The target is the universal stress protein from Chloroflexota.

Target sequence: MYDTILVPLDGSELAKAIIPHVKAMAAGHQAEVILLHVLPATGVVPDVAAKERQEAEEELSEVEDELIKDGVKARKAIRHGADPAAEIVDYADVNDIDLIAMSTHGRSGVGRWVWGSVASRVLRGTSAPILLIRSPGAPVSVG

Starting binder sequence: LKRSDKAYRKVIQNHFFPEDLPVEPGNPPELYIVPASKLEKSKKYFEGYPNMKVISWDELEELAQ

The predicted pose of the binder on its target:
Amino acid sequence: MYDTILVPLDGSELAKAIIPHVKAMAAGHQAEVILLHVLPATGVVPDVAAKERQEAEEELSEVEDELIKDGVKARKAIRHGADPAAEIVDYADVNDIDLIAMSTHGRSGVGRWVWGSVASRVLRGTSAPILLIRSPGAPVSVG
Amino acid sequence: LKRSDKAYRKVIQNHFFPEDLPVEPGNPPELYIVPASKLEKSKKYFEGYPNMKVISWDELEELAQ
Repeated sequence: MYDTILVPLDGSELAKAIIPHVKAMAAGHQAEVILLHVLPATGVVPDVAAKERQEAEEELSEVEDELIKDGVKARKAIRHGADPAAEIVDYADVNDIDLIAMSTHGRSGVGRWVWGSVASRVLRGTSAPILLIRSPGAPVSVG
Repeated sequence: LKRSDKAYRKVIQNHFFPEDLPVEPGNPPELYIVPASKLEKSKKYFEGYPNMKVISWDELEELAQ
């Protein structure tokens, strides 16, 4: 039984492909969904960092609102770190997350979709149950 | 013996999510990886989901060798 589901997102449509699956699982378990976005820890000036955080919060709010509209308990989390996989694993351990659910693919350079190194490193770094999906593919999937 | 992130990627990508596998938007391949202690309960829970694979971490490690 899953009470809490951690859903790492990166703002891409490919990462959000997991959301319909999480919605179905959360409804069946009455679980809370935690939408997590990891932002860079260093290397940006304060104005840029503030804008990036605001953009992440807006994108997470859109997904959160969609989930709540469908009757799923959801909340947002933003972490900062140089290694998104490490932050995801740490968040899951500290918060006793029951399931990590994510797409195997996500955002890369300009417009290109690739196997996400974040997913591989989360797999290596966690003992928590993981749901992985393969998005319908590179840009042709539109899903 | 530590395995690289690349070894897990190759197993997932080549064994469970091969690139030539047709993927329908409403029914994508799914993979659940659980501790061995939760394997039988997880398999029972997902019996009604024929496109899902449920494995343990031990099974993933064996495949990644």

Every structure and every outcome described here is computed by a model; none has been measured in an experiment.

## E30L

Residue 30 of the binder lies in its first strand. In the starting design, which is the first incumbent, Glu30 hydrogen-bonds to the target's His21 and packs against His21 and Ile133. The edit replaces this acidic side chain with leucine.

Computed for E30L: much tighter binding to the target. The variant becomes the incumbent. Leu30 gives up the hydrogen bond but keeps both packing partners and adds the target's Leu131. Nearby, the binder's Pro28 now packs on Ile133, and its Tyr49 hydrogen-bonds to His21. The likely reason is that a greasy side chain suits the target's Leu131 and Ile133 better than a charged one does.

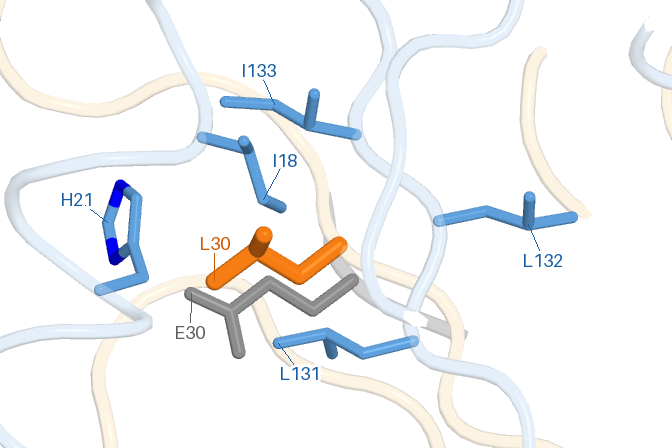
Close-up of E30L, with the old side chain in gray, the new one in orange and the target's Ile18, His21, Leu131, Leu132 and Ile133 in blue. Here and below, any dashes link polar atoms that lie close in one sampled model; the description keeps to bonds found in a majority of the models.

## L30F

The next variant changes the same strand position. Leu30 packs against the target's His21, Leu131 and Ile133, and the edit puts a larger, aromatic phenylalanine in its place.

The affinity of the L30F variant probably sinks below that of the incumbent, which stays as it was. Phe30 packs on the same three target residues, so its own contacts do not account for the drop. Elsewhere, the binder's Phe46, in its second helix, no longer packs on the target's Met25. One plausible inference is that the bulkier ring fits this spot less comfortably than leucine.

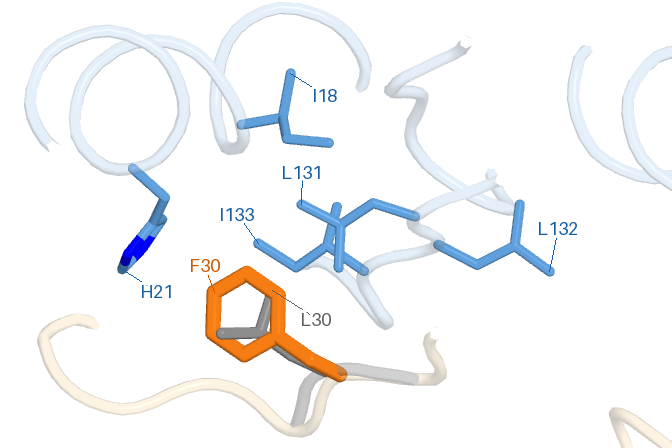
Close-up of L30F, with the target's Ile18, His21, Leu131, Leu132 and Ile133.

## F17Q

Phe17 sits in the loop that follows the binder's first helix. Its side chain packs against the target's Thr104, Trp113, Ile133 and Arg134, and its backbone hydrogen-bonds to Arg134. The edit exchanges the aromatic ring for the polar amide of glutamine.

With F17Q on the binder, affinity is predicted to fall far below the incumbent's, and the edit is dropped. The model does not settle on a reliable placement for this variant, so there are no new contacts to read. The likely reason is that glutamine cannot replace the broad nonpolar surface that phenylalanine offers to several target residues at once.

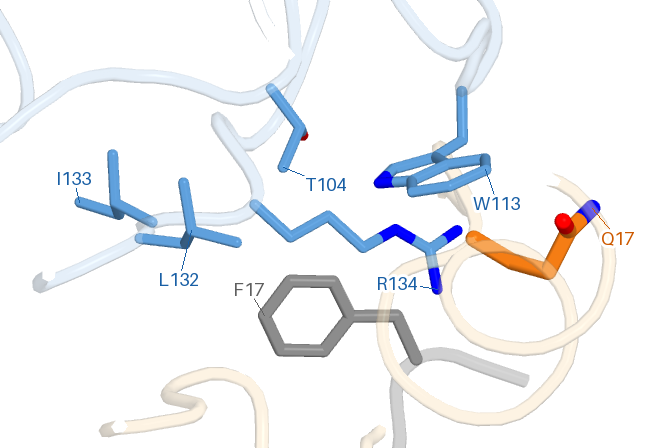
Close-up of F17Q, laid onto the earlier design's pose, with the target's Thr104, Trp113, Leu132, Ile133 and Arg134.

## L31N

Leu31 is the neighbor of residue 30 in the first strand. Its backbone pairs with the backbone of the target's Leu132, and its side chain packs on that same residue. The edit keeps a side chain of similar size but makes it polar: asparagine.

Computed for L31N: much weaker binding to the target. The incumbent stands. Again the model gives no trustworthy pose, so the fate of the strand pairing cannot be read. The likely reason is polarity, since an amide is a poor partner for the target's leucine.

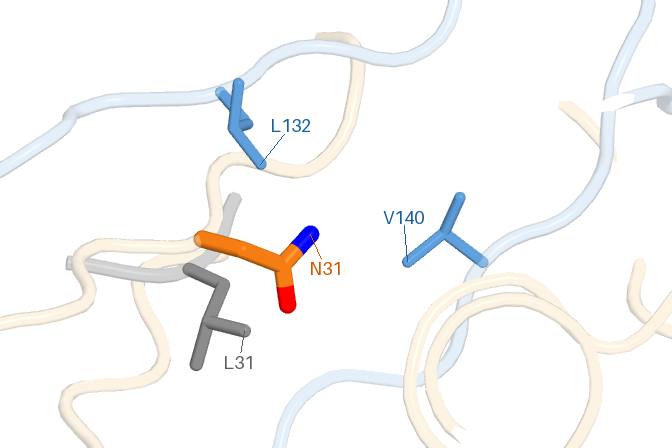
Close-up of L31N, with the target's Leu132 and Val140.

## Q13L, L31W and V34I

This variant carries three edits. Gln13, in the first helix, packs on the target's Trp113 and becomes leucine. Leu31, which pairs with and packs on Leu132, becomes tryptophan. Val34, near the end of the first strand, only grazes the target's Tyr2 and Pro129 and becomes isoleucine.

The affinity of the Q13L, L31W and V34I variant probably sinks far below the incumbent's, and none of the three edits is kept. The modelled pose is too uncertain to yield contacts at any of the three positions. Tryptophan is much larger than leucine and may be too big beside Leu132, but the edits arrive together and the blame cannot be divided.

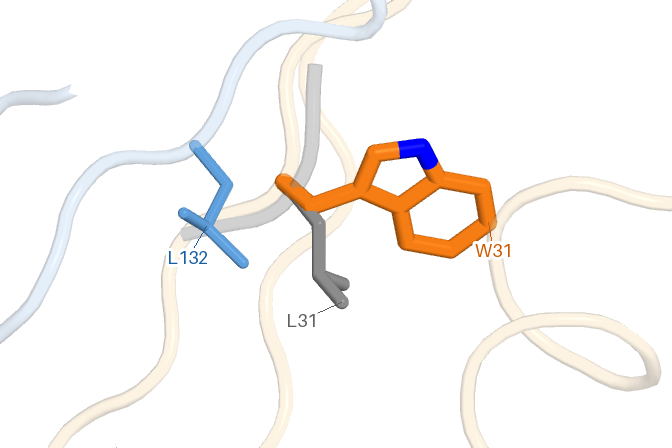
Close-up of L31W, with the target's Leu132.

## V34M

Here Val34 changes alone. It makes slight contact with the target's Tyr2 and Pro129, both in loops, and the edit substitutes the longer, more flexible methionine.

With V34M on the binder, affinity is predicted to decrease relative to the incumbent, which remains in place. Met34 still brushes Pro129 but no longer reaches Tyr2. Elsewhere the binder's Gln13 gains packing on Trp115, while Tyr49 loses its hydrogen bond to His21. These mixed, small changes do not clearly explain the result.

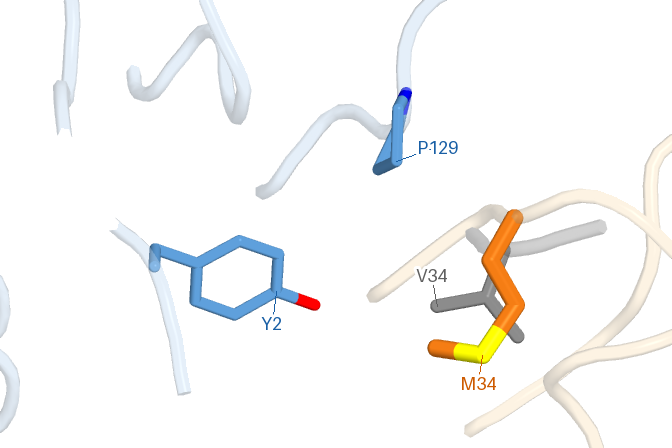
Close-up of V34M, with the target's Tyr2 and Pro129.

## Y45F

Tyr45 belongs to the binder's second helix and packs on the target's His29. In the incumbent its hydroxyl has no hydrogen bond to the target. The edit removes that hydroxyl and leaves the ring.

Computed for Y45F: tighter binding to the target. The edit is carried forward, and this variant is the new incumbent. Phe45 still packs on His29, while the binder's Pro18 loses its backbone hydrogen bond to the target's Arg134. A likely reason for the gain is that the ring does the useful work here, and a hydroxyl without a partner on the target is better left out.

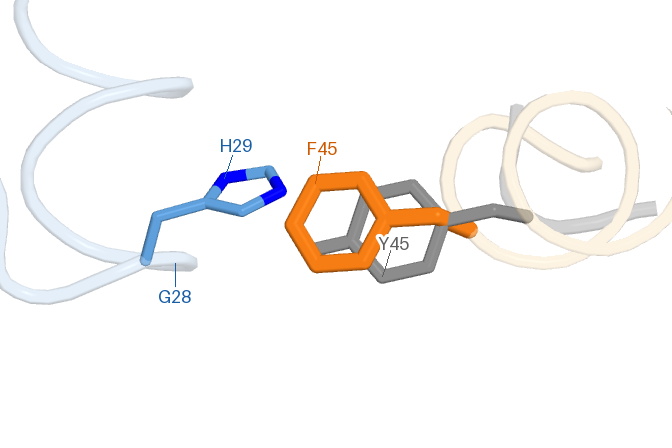
Close-up of Y45F, with the target's Gly28 and His29.

## Y8T, R9F and I33V

Two of these three edits fall in the first helix. Tyr8 packs on the target's Leu123 and Arg124 and becomes threonine; Arg9 packs on Trp115 and becomes phenylalanine. The third is in the first strand, where Ile33 pairs through its backbone with Ile130 and also packs on it. It becomes valine.

The affinity of the Y8T, R9F and I33V variant probably sinks far below the incumbent's, and the edits are not kept. Thr8 now merely skims Leu123 and Arg124, Phe9 shifts to Gly116 and Ser120, and Val33 keeps both of its interactions with Ile130. Ile12 also loses Trp115, and Trp57 loses its packing on Thr126 and its hydrogen bond to the backbone of Ser127. Asp5 gains packing on Arg124 and Pro18 a backbone hydrogen bond to Arg134. Thinner packing by the first helix is a plausible cause, though the three edits cannot be separated.

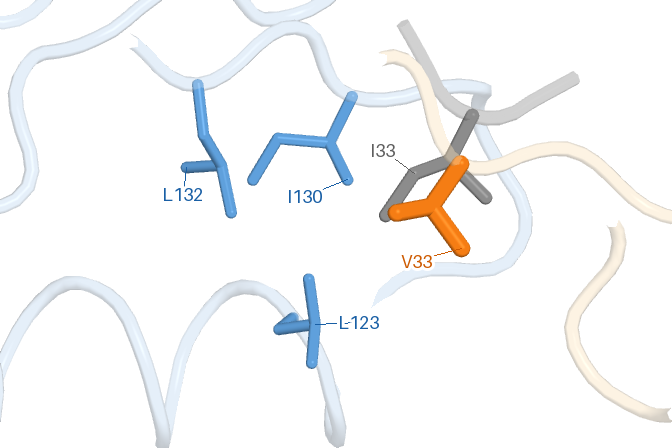
Close-up of I33V, with the target's Leu123, Ile130 and Leu132.

## Q13V, D20V and L30V

Gln13 packs on the target's Trp115, Asp20 lightly touches Val140 from its loop, and Leu30 packs on His21, Leu131 and Ile133. All three become valine.

With Q13V, D20V and L30V on the binder, affinity is predicted to fall far below the incumbent's, which stands. Val13 packs on Trp113 instead of Trp115, Val20 has no lasting contact with the target, and Val30 keeps all three of its partners. The binder's Met52 loses its packing on Leu131. Valine is smaller than leucine and may fill the space at position 30 less well, but no single edit can be held responsible.

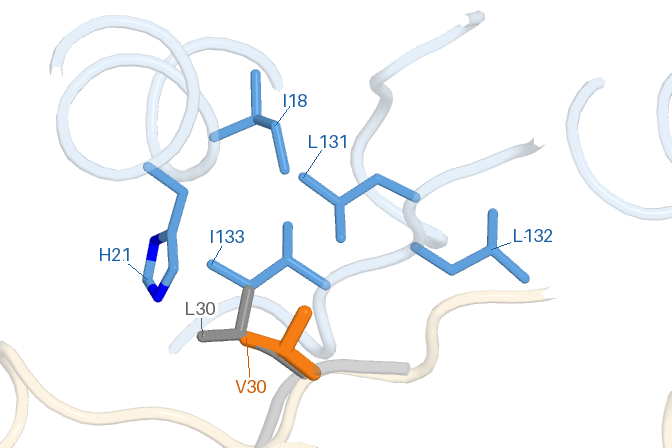
Close-up of L30V, with the target's Ile18, His21, Leu131, Leu132 and Ile133.

## L30R

Leu30, packed on His21, Leu131 and Ile133, is now exchanged on its own for arginine, which is long and positively charged.

Computed for L30R: much weaker binding to the target. The edit is set aside. Arg30 hydrogen-bonds to His21 and still packs on Ile133, but loses its packing on Leu131, and the binder's Tyr49 gives up its own hydrogen bond to His21. The new hydrogen bond evidently does not compensate in the prediction, probably because a charged side chain is costly to place among nonpolar ones.

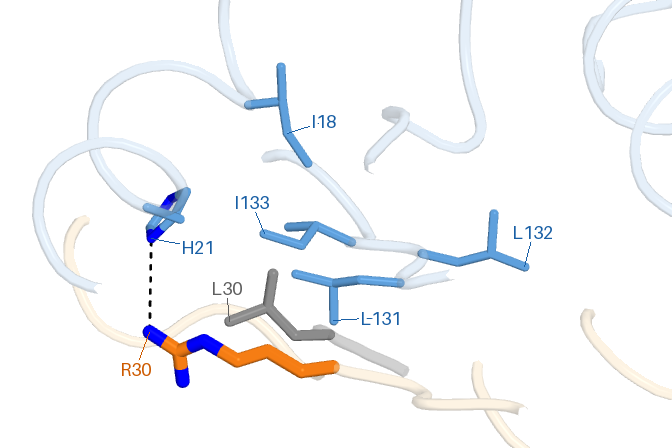
Close-up of L30R, with the target's Ile18, His21, Leu131, Leu132 and Ile133.

## F17E, E19Y and P29A

All three edits are in loops. Phe17 packs on the target's Thr104, Leu132, Ile133 and Arg134 and becomes glutamate. Glu19 packs on Trp113, pairs through its backbone with Ser141, and becomes tyrosine. Pro29 packs on Arg134, pairs with it backbone to backbone, and becomes alanine.

The affinity of the F17E, E19Y and P29A variant probably sinks far below the incumbent's, which is retained. Neither Glu17 nor Tyr19 holds a steady contact with the target, while Ala29 keeps the backbone pairing but not the packing. Lys41 also loses Met1, and Met52 loses Leu131. Replacing the ring at position 17 with a charged group is a likely contributor, but its share cannot be isolated.

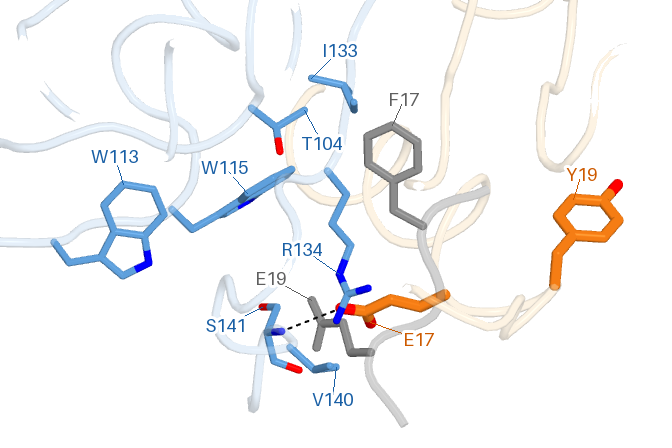
Close-up of F17E and E19Y, with the target's Thr104, Trp113, Trp115, Ile133, Arg134, Val140 and Ser141.

## Q13L, F17W and P25E

Gln13, packed on the target's Trp115, becomes leucine. Phe17, packed on Thr104, Leu132, Ile133 and Arg134, becomes the larger aromatic tryptophan. Pro25, a loop residue that just touches Pro136, becomes glutamate.

With Q13L, F17W and P25E on the binder, affinity is predicted to match the incumbent's, so the edits are not carried forward. Leu13 packs on both Trp113 and Trp115, and Trp17 keeps all of phenylalanine's partners while adding the same two tryptophans. Against this, Glu25 has no steady contact, Val23 loses Arg134 and Pro136, and Lys41 loses Met1. Gains and losses may offset one another.

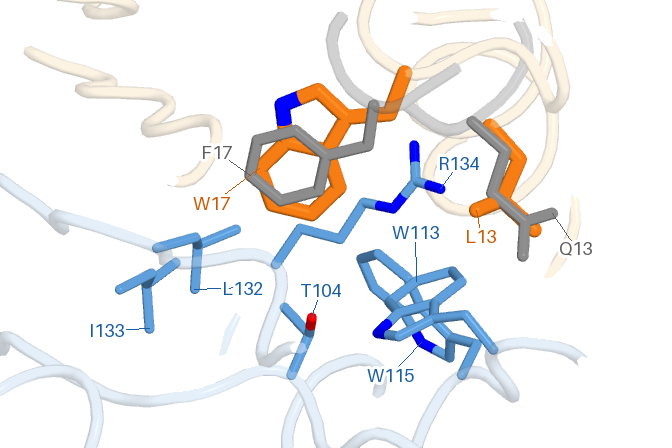
Close-up of F17W and Q13L, with the target's Thr104, Trp113, Trp115, Leu132, Ile133 and Arg134.

## L30Q

Position 30 changes once more by itself. Leucine, with its packing on His21, Leu131 and Ile133, gives way to glutamine, which is polar but uncharged.

Computed for L30Q: much weaker binding to the target. The incumbent keeps its leucine. Gln30 packs only on Ile133. Phe17 and Pro18 each gain a backbone hydrogen bond to Arg134, but Phe17 loses its packing on Leu132 and Ile133, and Tyr49 loses its hydrogen bond to His21. The likely reason is that even without a charge, a polar side chain is poorly suited to this nonpolar surface.

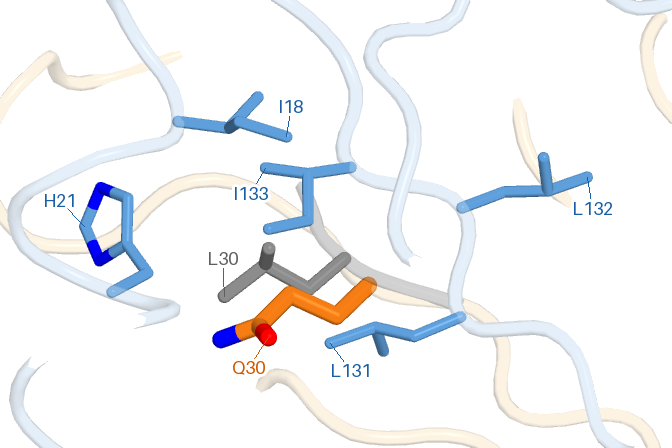
Close-up of L30Q, with the target's Ile18, His21, Leu131, Leu132 and Ile133.

## G26D

Gly26 is in the loop leading to the first strand and has no lasting contact with the target. The edit gives it an acidic side chain, aspartate.

The affinity of the G26D variant probably stays level with the incumbent's, and the edit is not adopted. Asp26 makes no steady contact either, which fits the absence of any predicted effect.

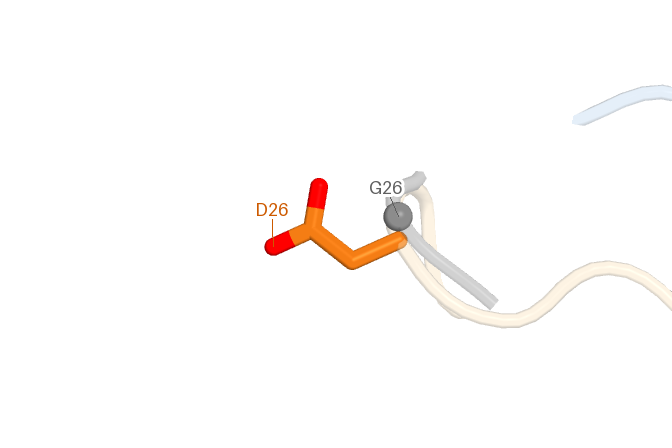
Close-up of G26D, where no target residue is close enough to be drawn.

## L31A

Leu31 pairs with the target's Leu132 through its backbone. The edit trims its side chain to alanine's single methyl group.

With L31A on the binder, affinity is predicted to drop far below the incumbent's, which stands. Ala31 keeps the backbone pairing, and the one listed loss is distant: Lys41 no longer packs on Met1. The pairing alone is evidently not enough in the prediction. The lost nonpolar bulk is a likely reason, although the contacts do not show it directly.

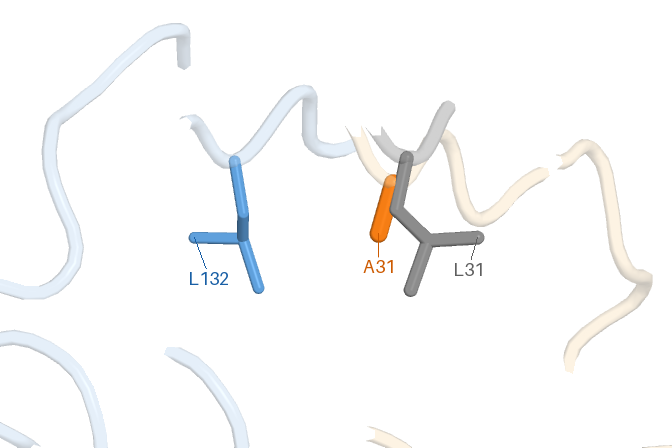
Close-up of L31A, with the target's Leu132.

## I33W

Ile33 pairs backbone to backbone with the target's Ile130 and packs on it. The edit introduces tryptophan, a far larger side chain.

Computed for I33W: much weaker binding to the target. The edit is discarded. The model offers no dependable pose from which to read new contacts. The likely reason is size, with the large ring system too bulky for a place that isoleucine fills.

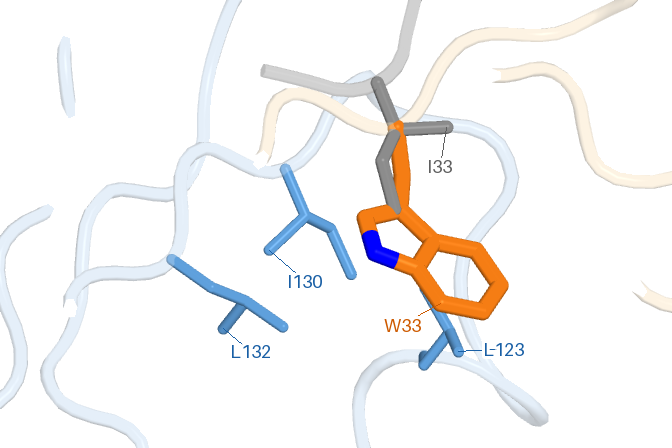
Close-up of I33W, with the target's Leu123, Ile130 and Leu132.

## E19F

Glu19, in the loop after the first helix, packs on the target's Trp113 and pairs through its backbone with Ser141. The edit replaces its acidic side chain with phenylalanine.

The affinity of the E19F variant probably stays level with the incumbent's, so the incumbent is unchanged. Phe19 loses both interactions and only lightly touches Arg134. That the prediction barely moves suggests those interactions contribute little.

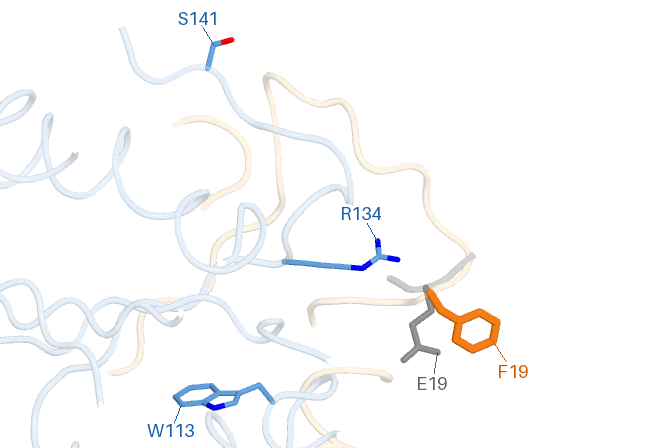
Close-up of E19F, with the target's Trp113, Arg134 and Ser141.

## G26D, L30M and Y32L

Gly26, without steady contact, becomes aspartate. Leu30, packed on His21, Leu131 and Ile133, becomes methionine, which is also nonpolar but more flexible. Tyr32, in the first strand, hydrogen-bonds to the target's Tyr2 and packs on Tyr2, Leu99, Ile130 and Leu131; it becomes leucine.

With G26D, L30M and Y32L on the binder, affinity is predicted to increase relative to the incumbent, and all three edits are carried forward. Asp26 slightly touches His21, Met30 keeps leucine's three partners, and Leu32 packs on Leu131 alone. Ile12 gains Leu132, Val34 packs on Pro129, and Ser42 takes up a hydrogen bond to Tyr2. Phe17 loses Ile133, Tyr49 its hydrogen bond to His21, and Trp57 its hydrogen bond to the backbone of Ser127. G26D alone was predicted to be neutral, so the gain probably involves L30M, Y32L or the combination, but the contacts do not say which.

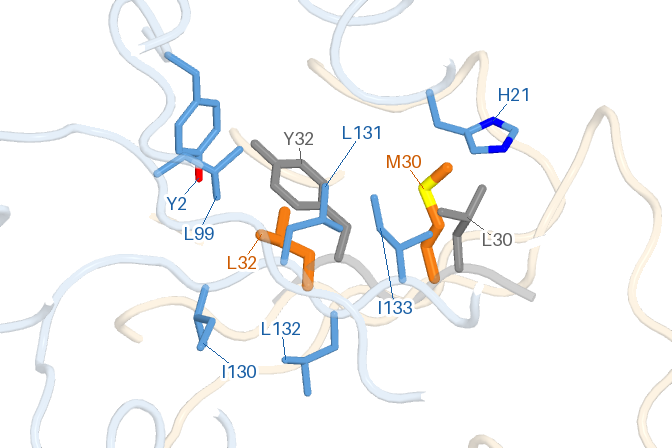
Close-up of Y32L and L30M, with the target's Tyr2, His21, Leu99, Ile130, Leu131, Leu132 and Ile133.

## The best design

This last variant is the best design overall. It differs from the start by G26D, E30M, Y32L and Y45F, and is predicted to bind far more tightly than the start.

Final binder sequence: LKRSDKAYRKVIQNHFFPEDLPVEPDNPPMLLIVPASKLEKSKKFFEGYPNMKVISWDELEELAQ

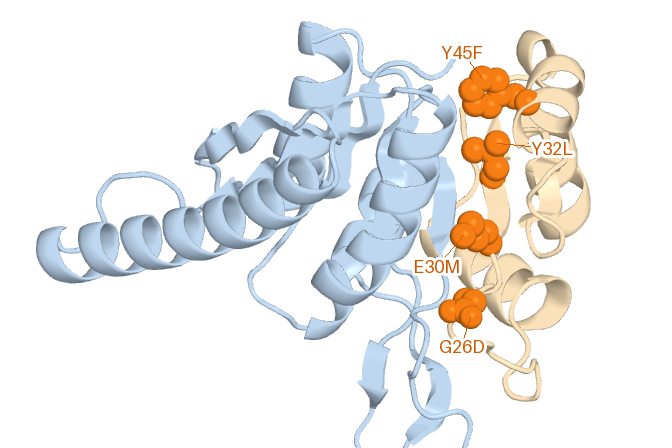
The whole final complex, with the target in pale blue, the binder in pale orange and the side chains that differ from the start as orange spheres.

## What this target wants from a binder

The predictions favor a binder whose first strand pairs with the target's strand at Ile130 and Leu132 and presents nonpolar side chains to it. Position 30 matters most clearly. It favors a flexible, medium-sized nonpolar side chain: leucine far outranks glutamate, and methionine is accepted within a better combination. Arginine and glutamine are strongly disfavored there, phenylalanine less so, and valine is doubtful because it was tried only alongside other edits.

Position 31 favors leucine, since alanine and asparagine each cost a great deal, and tryptophan fails in company. Position 33 favors isoleucine over tryptophan, with valine unresolved. At position 34, valine is preferred to methionine. Leucine is acceptable at position 32, though its own contribution is unknown.

Around the strand, position 17 calls for an aromatic ring to pack near Thr104, Leu132 and Arg134: glutamine is strongly disfavored, and tryptophan holds level in combination. Position 45 favors phenylalanine over tyrosine beside His29. Positions 19 and 26 look tolerant, as E19F and G26D alone change little.

What the predictions advise against is placing polar or charged groups against Leu131, Leu132 and Ile133, even when a new hydrogen bond to His21 comes with them, and forcing oversized rings into the paired strand.